Mutating a helical minibinder against an acyl-CoA thioester hydrolase

The target was an acyl-CoA thioester hydrolase from Chitinophagaceae, or possibly one domain of that enzyme. The site lay across several beta strands and an adjoining loop, and the binder was a helical protein of 67 residues. All structures and outcomes here were computed, and none was measured experimentally.

Target sequence: MSPVLTESANILVKFNEADPLGIVWHGHYIRYFEDGREAFGEKYGFRYLDIYKEGYTVPVVNVQCNYKRSLRYGDRVVVETTYVNTAAAKIRFEYKLYNFATGELVADGSSLQVFLDVATSSLQLTIPPFFEKWKAQHGQIIAPNNVKK

Starting binder: PRLISDAELAEFADRLENSGLSPAEMERLRDEYMERAWRRYKANPRATLADLFATGRQINRIYDAAR

The target's strands presented Val78 and Tyr98, the stretch from Glu7 to Asn10, and the charged Arg76 and Glu80, while its loop ran from Phe100 to Gly103. The binder met this surface with its second and third helices. Each step mutated the current lead, initially the starting binder, and was judged against it.

Step 1. Arg57Leu replaced a third-helix arginine that lay against target Thr102 and hydrogen-bonded to its backbone. The mutation was predicted to weaken binding and was dropped. Leucine only grazed target Ala101, probably being too short to reach the threonine, and its side chain could donate no hydrogen bond.

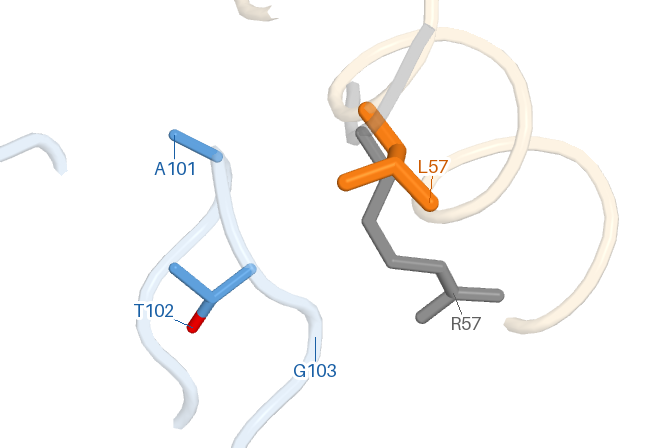
Arg57Leu beside target Ala101, Thr102 and Gly103, with the old side chain gray, the new one orange and target residues blue. Throughout, dashed lines are the polar contacts of just the one model drawn; the text counts only contacts that most of the models share.

Step 2. Met34Gln, Lys42Tyr, Leu52Lys and Gly56Ala came together. Met34 had rested on target Phe100 and Ala101, which Gly56 brushed, and Leu52 had covered target Val78 and Phe100. Lys42 had formed a salt bridge with target Glu7 and a hydrogen bond to the backbone of target Ser8. The calculation strongly disfavored the set, and the lead stood. No reliable binding arrangement emerged. Forcing a charge against hydrophobic surface at position 52 was one plausible cause, and removing the salt bridge another.

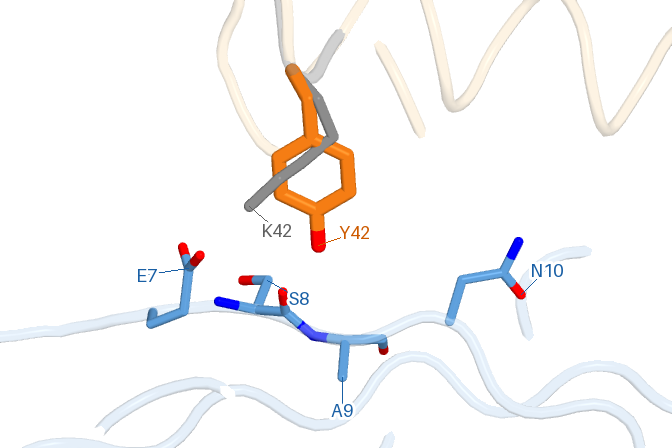
Lys42Tyr, overlaid on the earlier design's pose, near target Glu7 to Asn10.

Step 3. Leu52Ile and Asn60Leu altered the third helix, where the leucine touched target Val78 and Phe100 and the asparagine touched target Ala101. Binding was predicted to diminish sharply, so neither was kept. Leu60 still met Ala101, but Ile52 reached only Phe100, and binder Arg57 lost its hydrogen bond. Isoleucine branches nearer the backbone than leucine and may have fitted poorly, although its effect was not isolated.

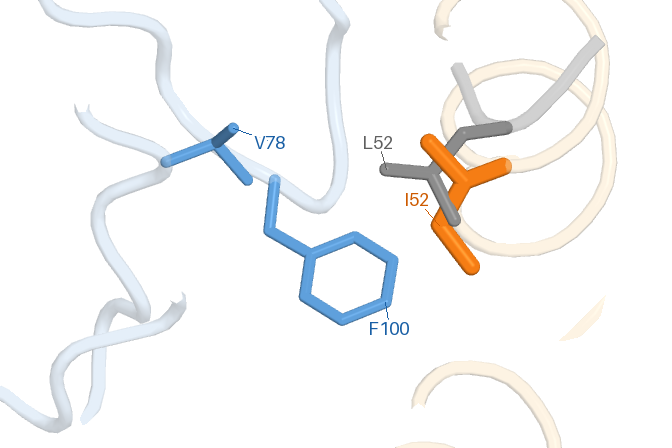
Leu52Ile with target Val78 and Phe100.

Step 4. Arg46Gly changed a loop residue with no lasting target contact, and Arg57Lys changed the partner of target Thr102. The pair was favored by the calculation and became the current lead. Lys57 stayed against Thr102 without the backbone hydrogen bond, suggesting that a long, positively charged side chain sufficed there. The contacts did not explain the gain itself.

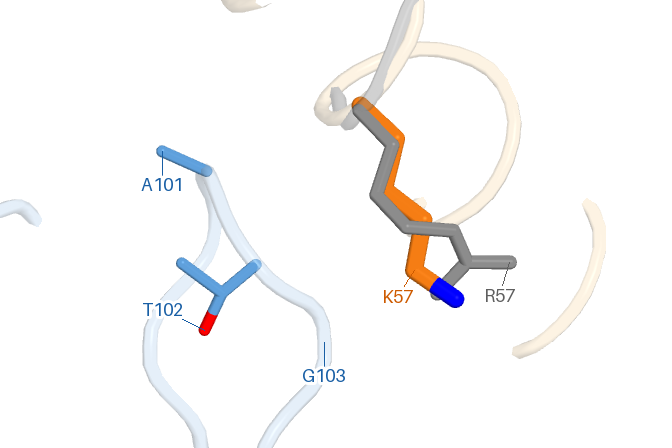
Arg57Lys alongside target Ala101 to Gly103.

Step 5. Asp31Glu lengthened a second-helix acid that just reached target Arg76. This was expected to hurt binding, and aspartate stayed. Glu31 did form a salt bridge with Arg76, but an exposed ion pair may not repay the cost of shedding water and immobilizing a flexible side chain.

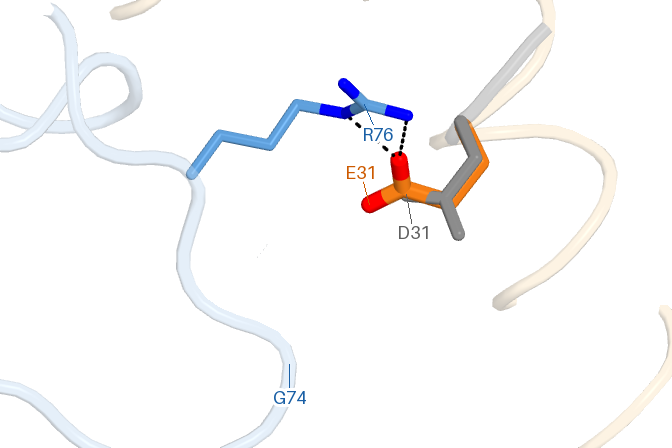
Asp31Glu near target Gly74 and Arg76.

Step 6. Met34Tyr put an aromatic ring where methionine lay on target Phe100 and Ala101. Predicted binding was essentially unchanged, and the mutation was not adopted. Tyrosine kept both contacts and added target Arg76, so the ring appeared to fit without offering a clear advantage alone.

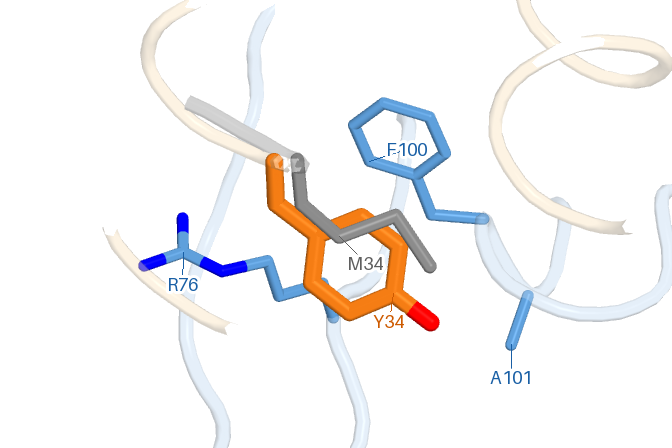
Met34Tyr with target Arg76, Phe100 and Ala101.

Step 7. Arg2Lys and Ala65Arg changed binder residues near the chain ends, neither in regular contact with the target. The calculation was about indifferent to them, leaving the lead as it was. Both new residues also stayed off the interface, and a hydrogen bond that appeared between binder Glu35 and target Asn10 brought no evident benefit.

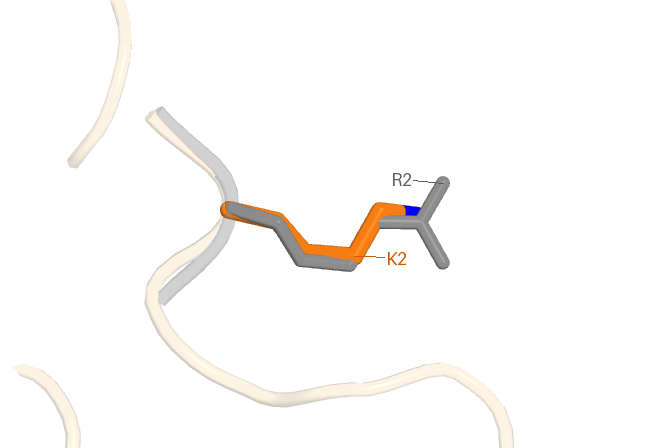
Arg2Lys, with no target residue near enough to be drawn.

Step 8. Asp31Gln, Leu49Arg, Phe53Pro and Gly56Leu were combined. Phe53 had nestled among target Val78, Tyr98, Phe100 and Gly103, and Leu49 had leaned on target Glu80. Asp31 and Gly56 had only skimmed the target's Arg76 and loop, respectively. The combination was predicted to impair binding severely and was discarded. The binder shifted, Pro53 retained only Tyr98, and Gln31 and Arg49 had no stable partners. Binder Leu56, Trp38 and Tyr41 found new contacts, but Leu52, Lys57 and Asn60 let go of the target loop. Proline removes the aromatic ring and tends to break helices, while bulk at position 56 may have wedged the surfaces apart.

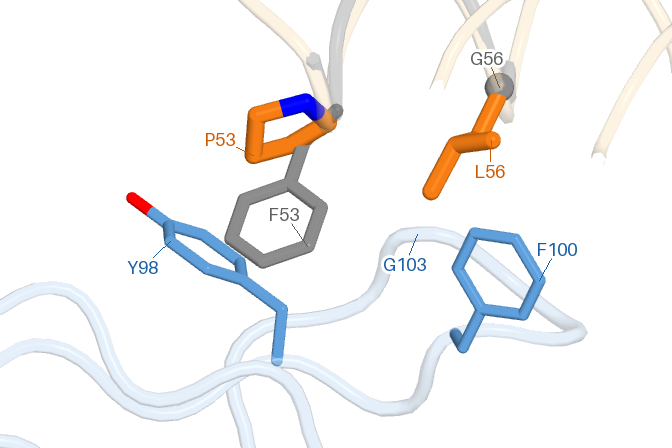
Phe53Pro and Gly56Leu near target Tyr98, Phe100 and Gly103, with the old binder overlaid on the new pose.

Step 9. Met34Leu, Glu35Leu, Leu49Phe and Gly56Ala spanned both interface helices. Met34 and Gly56 had faced target Phe100 and Ala101, Glu35 had formed a salt bridge with target Arg76, and Leu49 had touched target Glu80. Strongly disfavored by the calculation, the variant was set aside. It could not be placed on the target with confidence. Loss of the ion pair or crowding at positions 49 and 56 might have contributed.

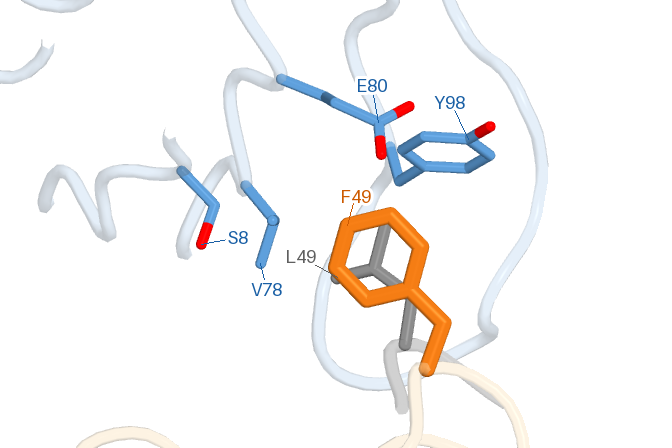
Leu49Phe with target Ser8, Val78, Glu80 and Tyr98.

Step 10. Asn18Arg, on the first helix and off the interface, accompanied Asp31Glu, at the fringe of target Arg76. Together they were predicted to diminish binding, and the lead was retained. Arg18 found no steady partner, while Glu31 again paired with Arg76, reinforcing the inference that this bridge was no benefit by itself.

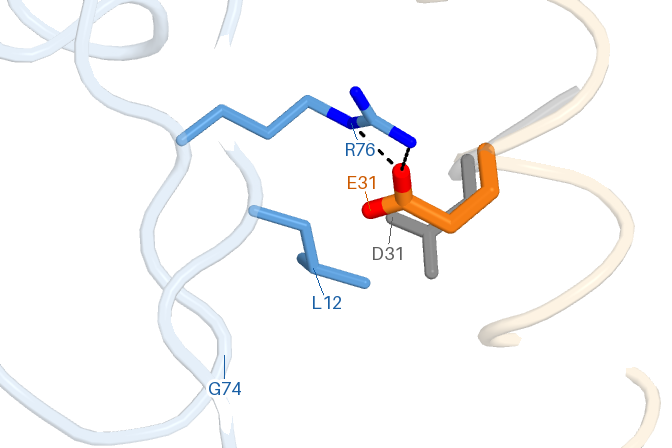
Asp31Glu with target Leu12, Gly74 and Arg76.

Step 11. Trp38Tyr and Leu52Ser shrank two hydrophobic residues. The tryptophan had spread across target Ser8, Ala9, Asn10 and Val78, and the leucine across target Val78 and Phe100. The pair was expected to hurt greatly and was rejected. The model gave no dependable complex, plausibly because smaller, more polar side chains could not cover the patch around Val78.

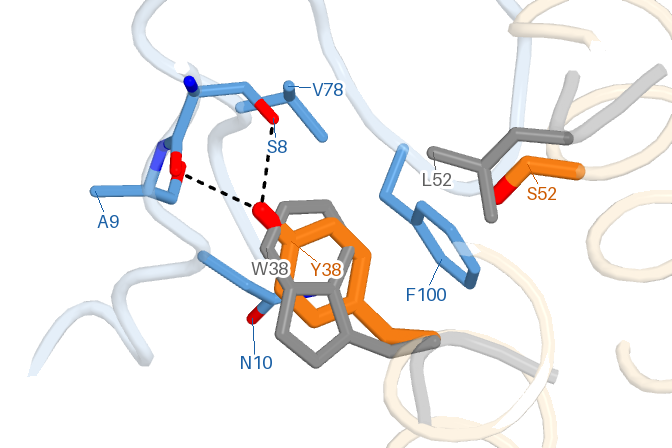
Trp38Tyr and Leu52Ser with target Ser8 to Asn10, Val78 and Phe100.

Step 12. Met34Ile, Tyr41Leu, Lys57Gly and Asn60Gln were tried together. On the target, Met34 had contacted Phe100 and Ala101, Tyr41 had brushed Ser8, Lys57 had met Thr102, and Asn60 had met Ala101. The set was predicted to weaken binding markedly and went no further. Ile34 touched target Arg76 and Phe100, and Gln60 kept Ala101, but Leu41 lost Ser8 and Gly57 lost Thr102. Binder Glu35 also lost its bridge to Arg76. These losses, with glycine's tendency to loosen a helix, offered a likely explanation.

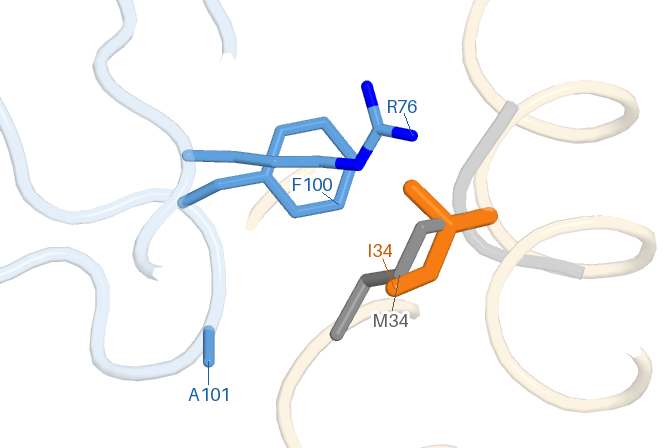
Met34Ile beside target Arg76, Phe100 and Ala101.

Step 13. Met34Val, Glu35Gln, Trp38Tyr and Leu49Ile replaced, in order, the residues meeting the target's loop, Arg76, Ser8 strand and Glu80. The calculation disfavored them heavily, and none was carried forward. No trustworthy pose was found. Although each exchange looked fairly conservative, together they removed a charge and reshaped much of the packing surface, which may have been too much.

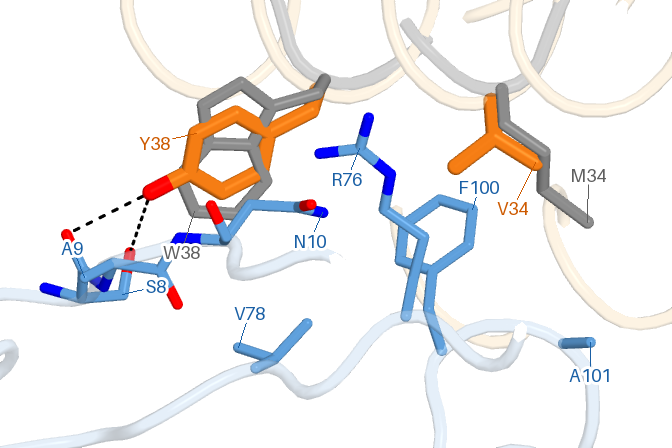
Trp38Tyr and Met34Val with target Ser8 to Asn10, Arg76, Val78, Phe100 and Ala101.

Step 14. Asp31Glu, Met34Tyr, Tyr41Phe and Asn60Lys were combined. Asp31 and Tyr41 had lightly touched target Arg76 and Ser8, respectively, while Met34 had rested on target Phe100 and Ala101, and Asn60 on Ala101. The set was predicted to strengthen binding and became the current lead. Glu31 bridged to Arg76, Tyr34 lay against Arg76 and Phe100, Phe41 still grazed Ser8, and Lys60 reached both Ala101 and target Thr102. Since Asp31Glu alone had been unfavorable and Met34Tyr neutral, the gain presumably came from Lys60, Phe41 or cooperation among the mutations.

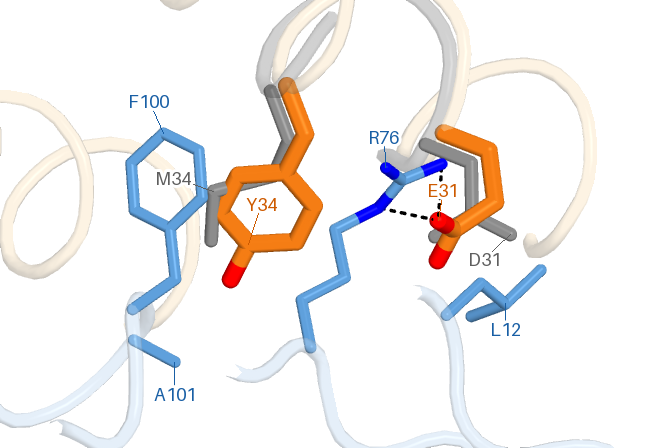
Met34Tyr and Asp31Glu with target Leu12, Arg76, Phe100 and Ala101.

Step 15. Glu31Asp and Lys57Ala shortened the partners of target Arg76 and Thr102. They were predicted to impair binding and were not kept. Asp31 preserved the salt bridge, whereas Ala57 merely brushed target Ala101 and binder Lys60 also slipped off Thr102. As in steps 1 and 12, lost packing on that threonine was a likely contributor.

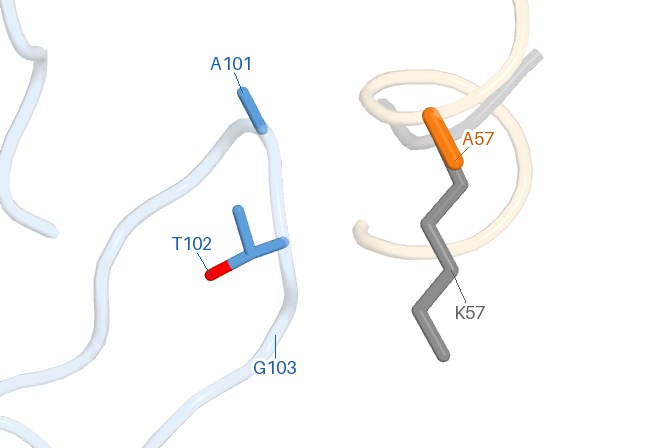
Lys57Ala near target Ala101 to Gly103.

Step 16. Tyr34Val and Phe53Tyr altered two rings, the first lying on target Arg76 and Phe100, the second among target Val78, Tyr98, Phe100 and Gly103. Binding was predicted to weaken greatly, so both rings stayed as they were. The variant had no convincing placement. Valine may have been too small, or the added hydroxyl may have lacked room or a partner in a largely nonpolar niche.

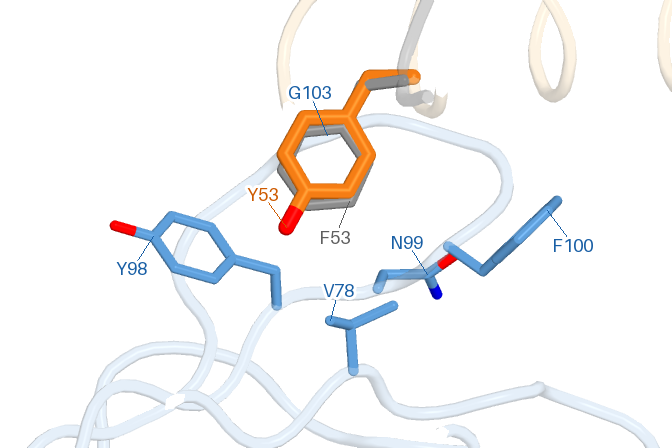
Phe53Tyr with target Val78, Tyr98, Asn99, Phe100 and Gly103.

Step 17. Glu31Gln neutralized an acid paired with target Arg76 while preserving its length. The mutation was predicted to boost binding and entered the lead. Gln31 hydrogen-bonded to Arg76 and to the backbone of target Gly74, and binder Arg30 gained a bond to that backbone too. An amide can donate as well as accept hydrogen bonds, which probably suited this spot better than a carboxylate.

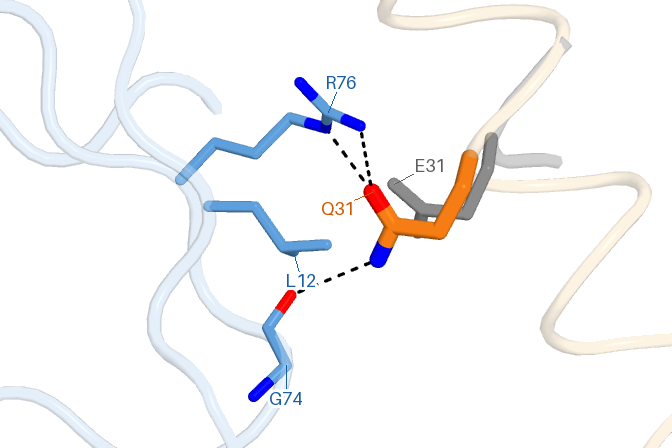
Glu31Gln with target Leu12, Gly74 and Arg76.

The design from step 17 was the best overall, with a confidently modelled interface, and was predicted to bind far better than the start. It carried Asp31Gln, Met34Tyr, Tyr41Phe, Arg46Gly, Arg57Lys and Asn60Lys.

Final binder: PRLISDAELAEFADRLENSGLSPAEMERLRQEYYERAWRRFKANPGATLADLFATGKQIKRIYDAAR

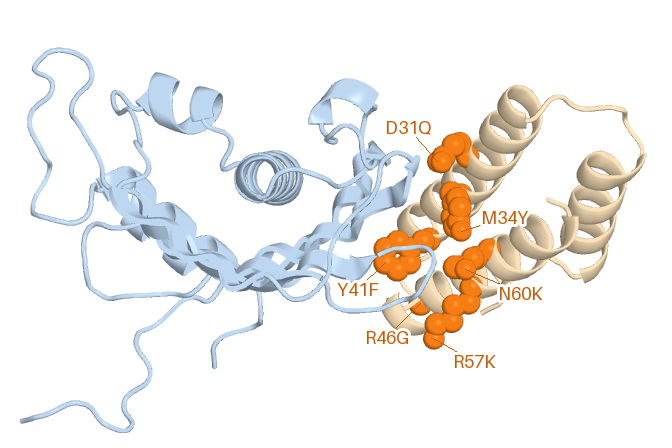
The final complex, with the target pale blue, the binder pale orange and side chains that differ from the start as orange spheres.

The predictions favored a hydrophobic center of binder Trp38, Leu52 and Phe53 over the target patch around Val78 and Phe100, with tyrosine or methionine at position 34. At the rim they favored binder Glu35 opposite target Arg76 and binder Lys42 opposite target Glu7. Evidence for most of these positions came from grouped mutations, so their individual weights remained uncertain. Long, positively charged residues at binder positions 57 and 60 suited the target loop near Thr102, and glutamine was preferred to glutamate at position 31. The changes to avoid, by the same predictions, were smaller, more polar or differently branched residues in the center, loss of the Glu35 or Lys42 charge, and shorter, uncharged side chains at position 57. Replacing binder Gly56 also appeared only in strongly disfavored designs.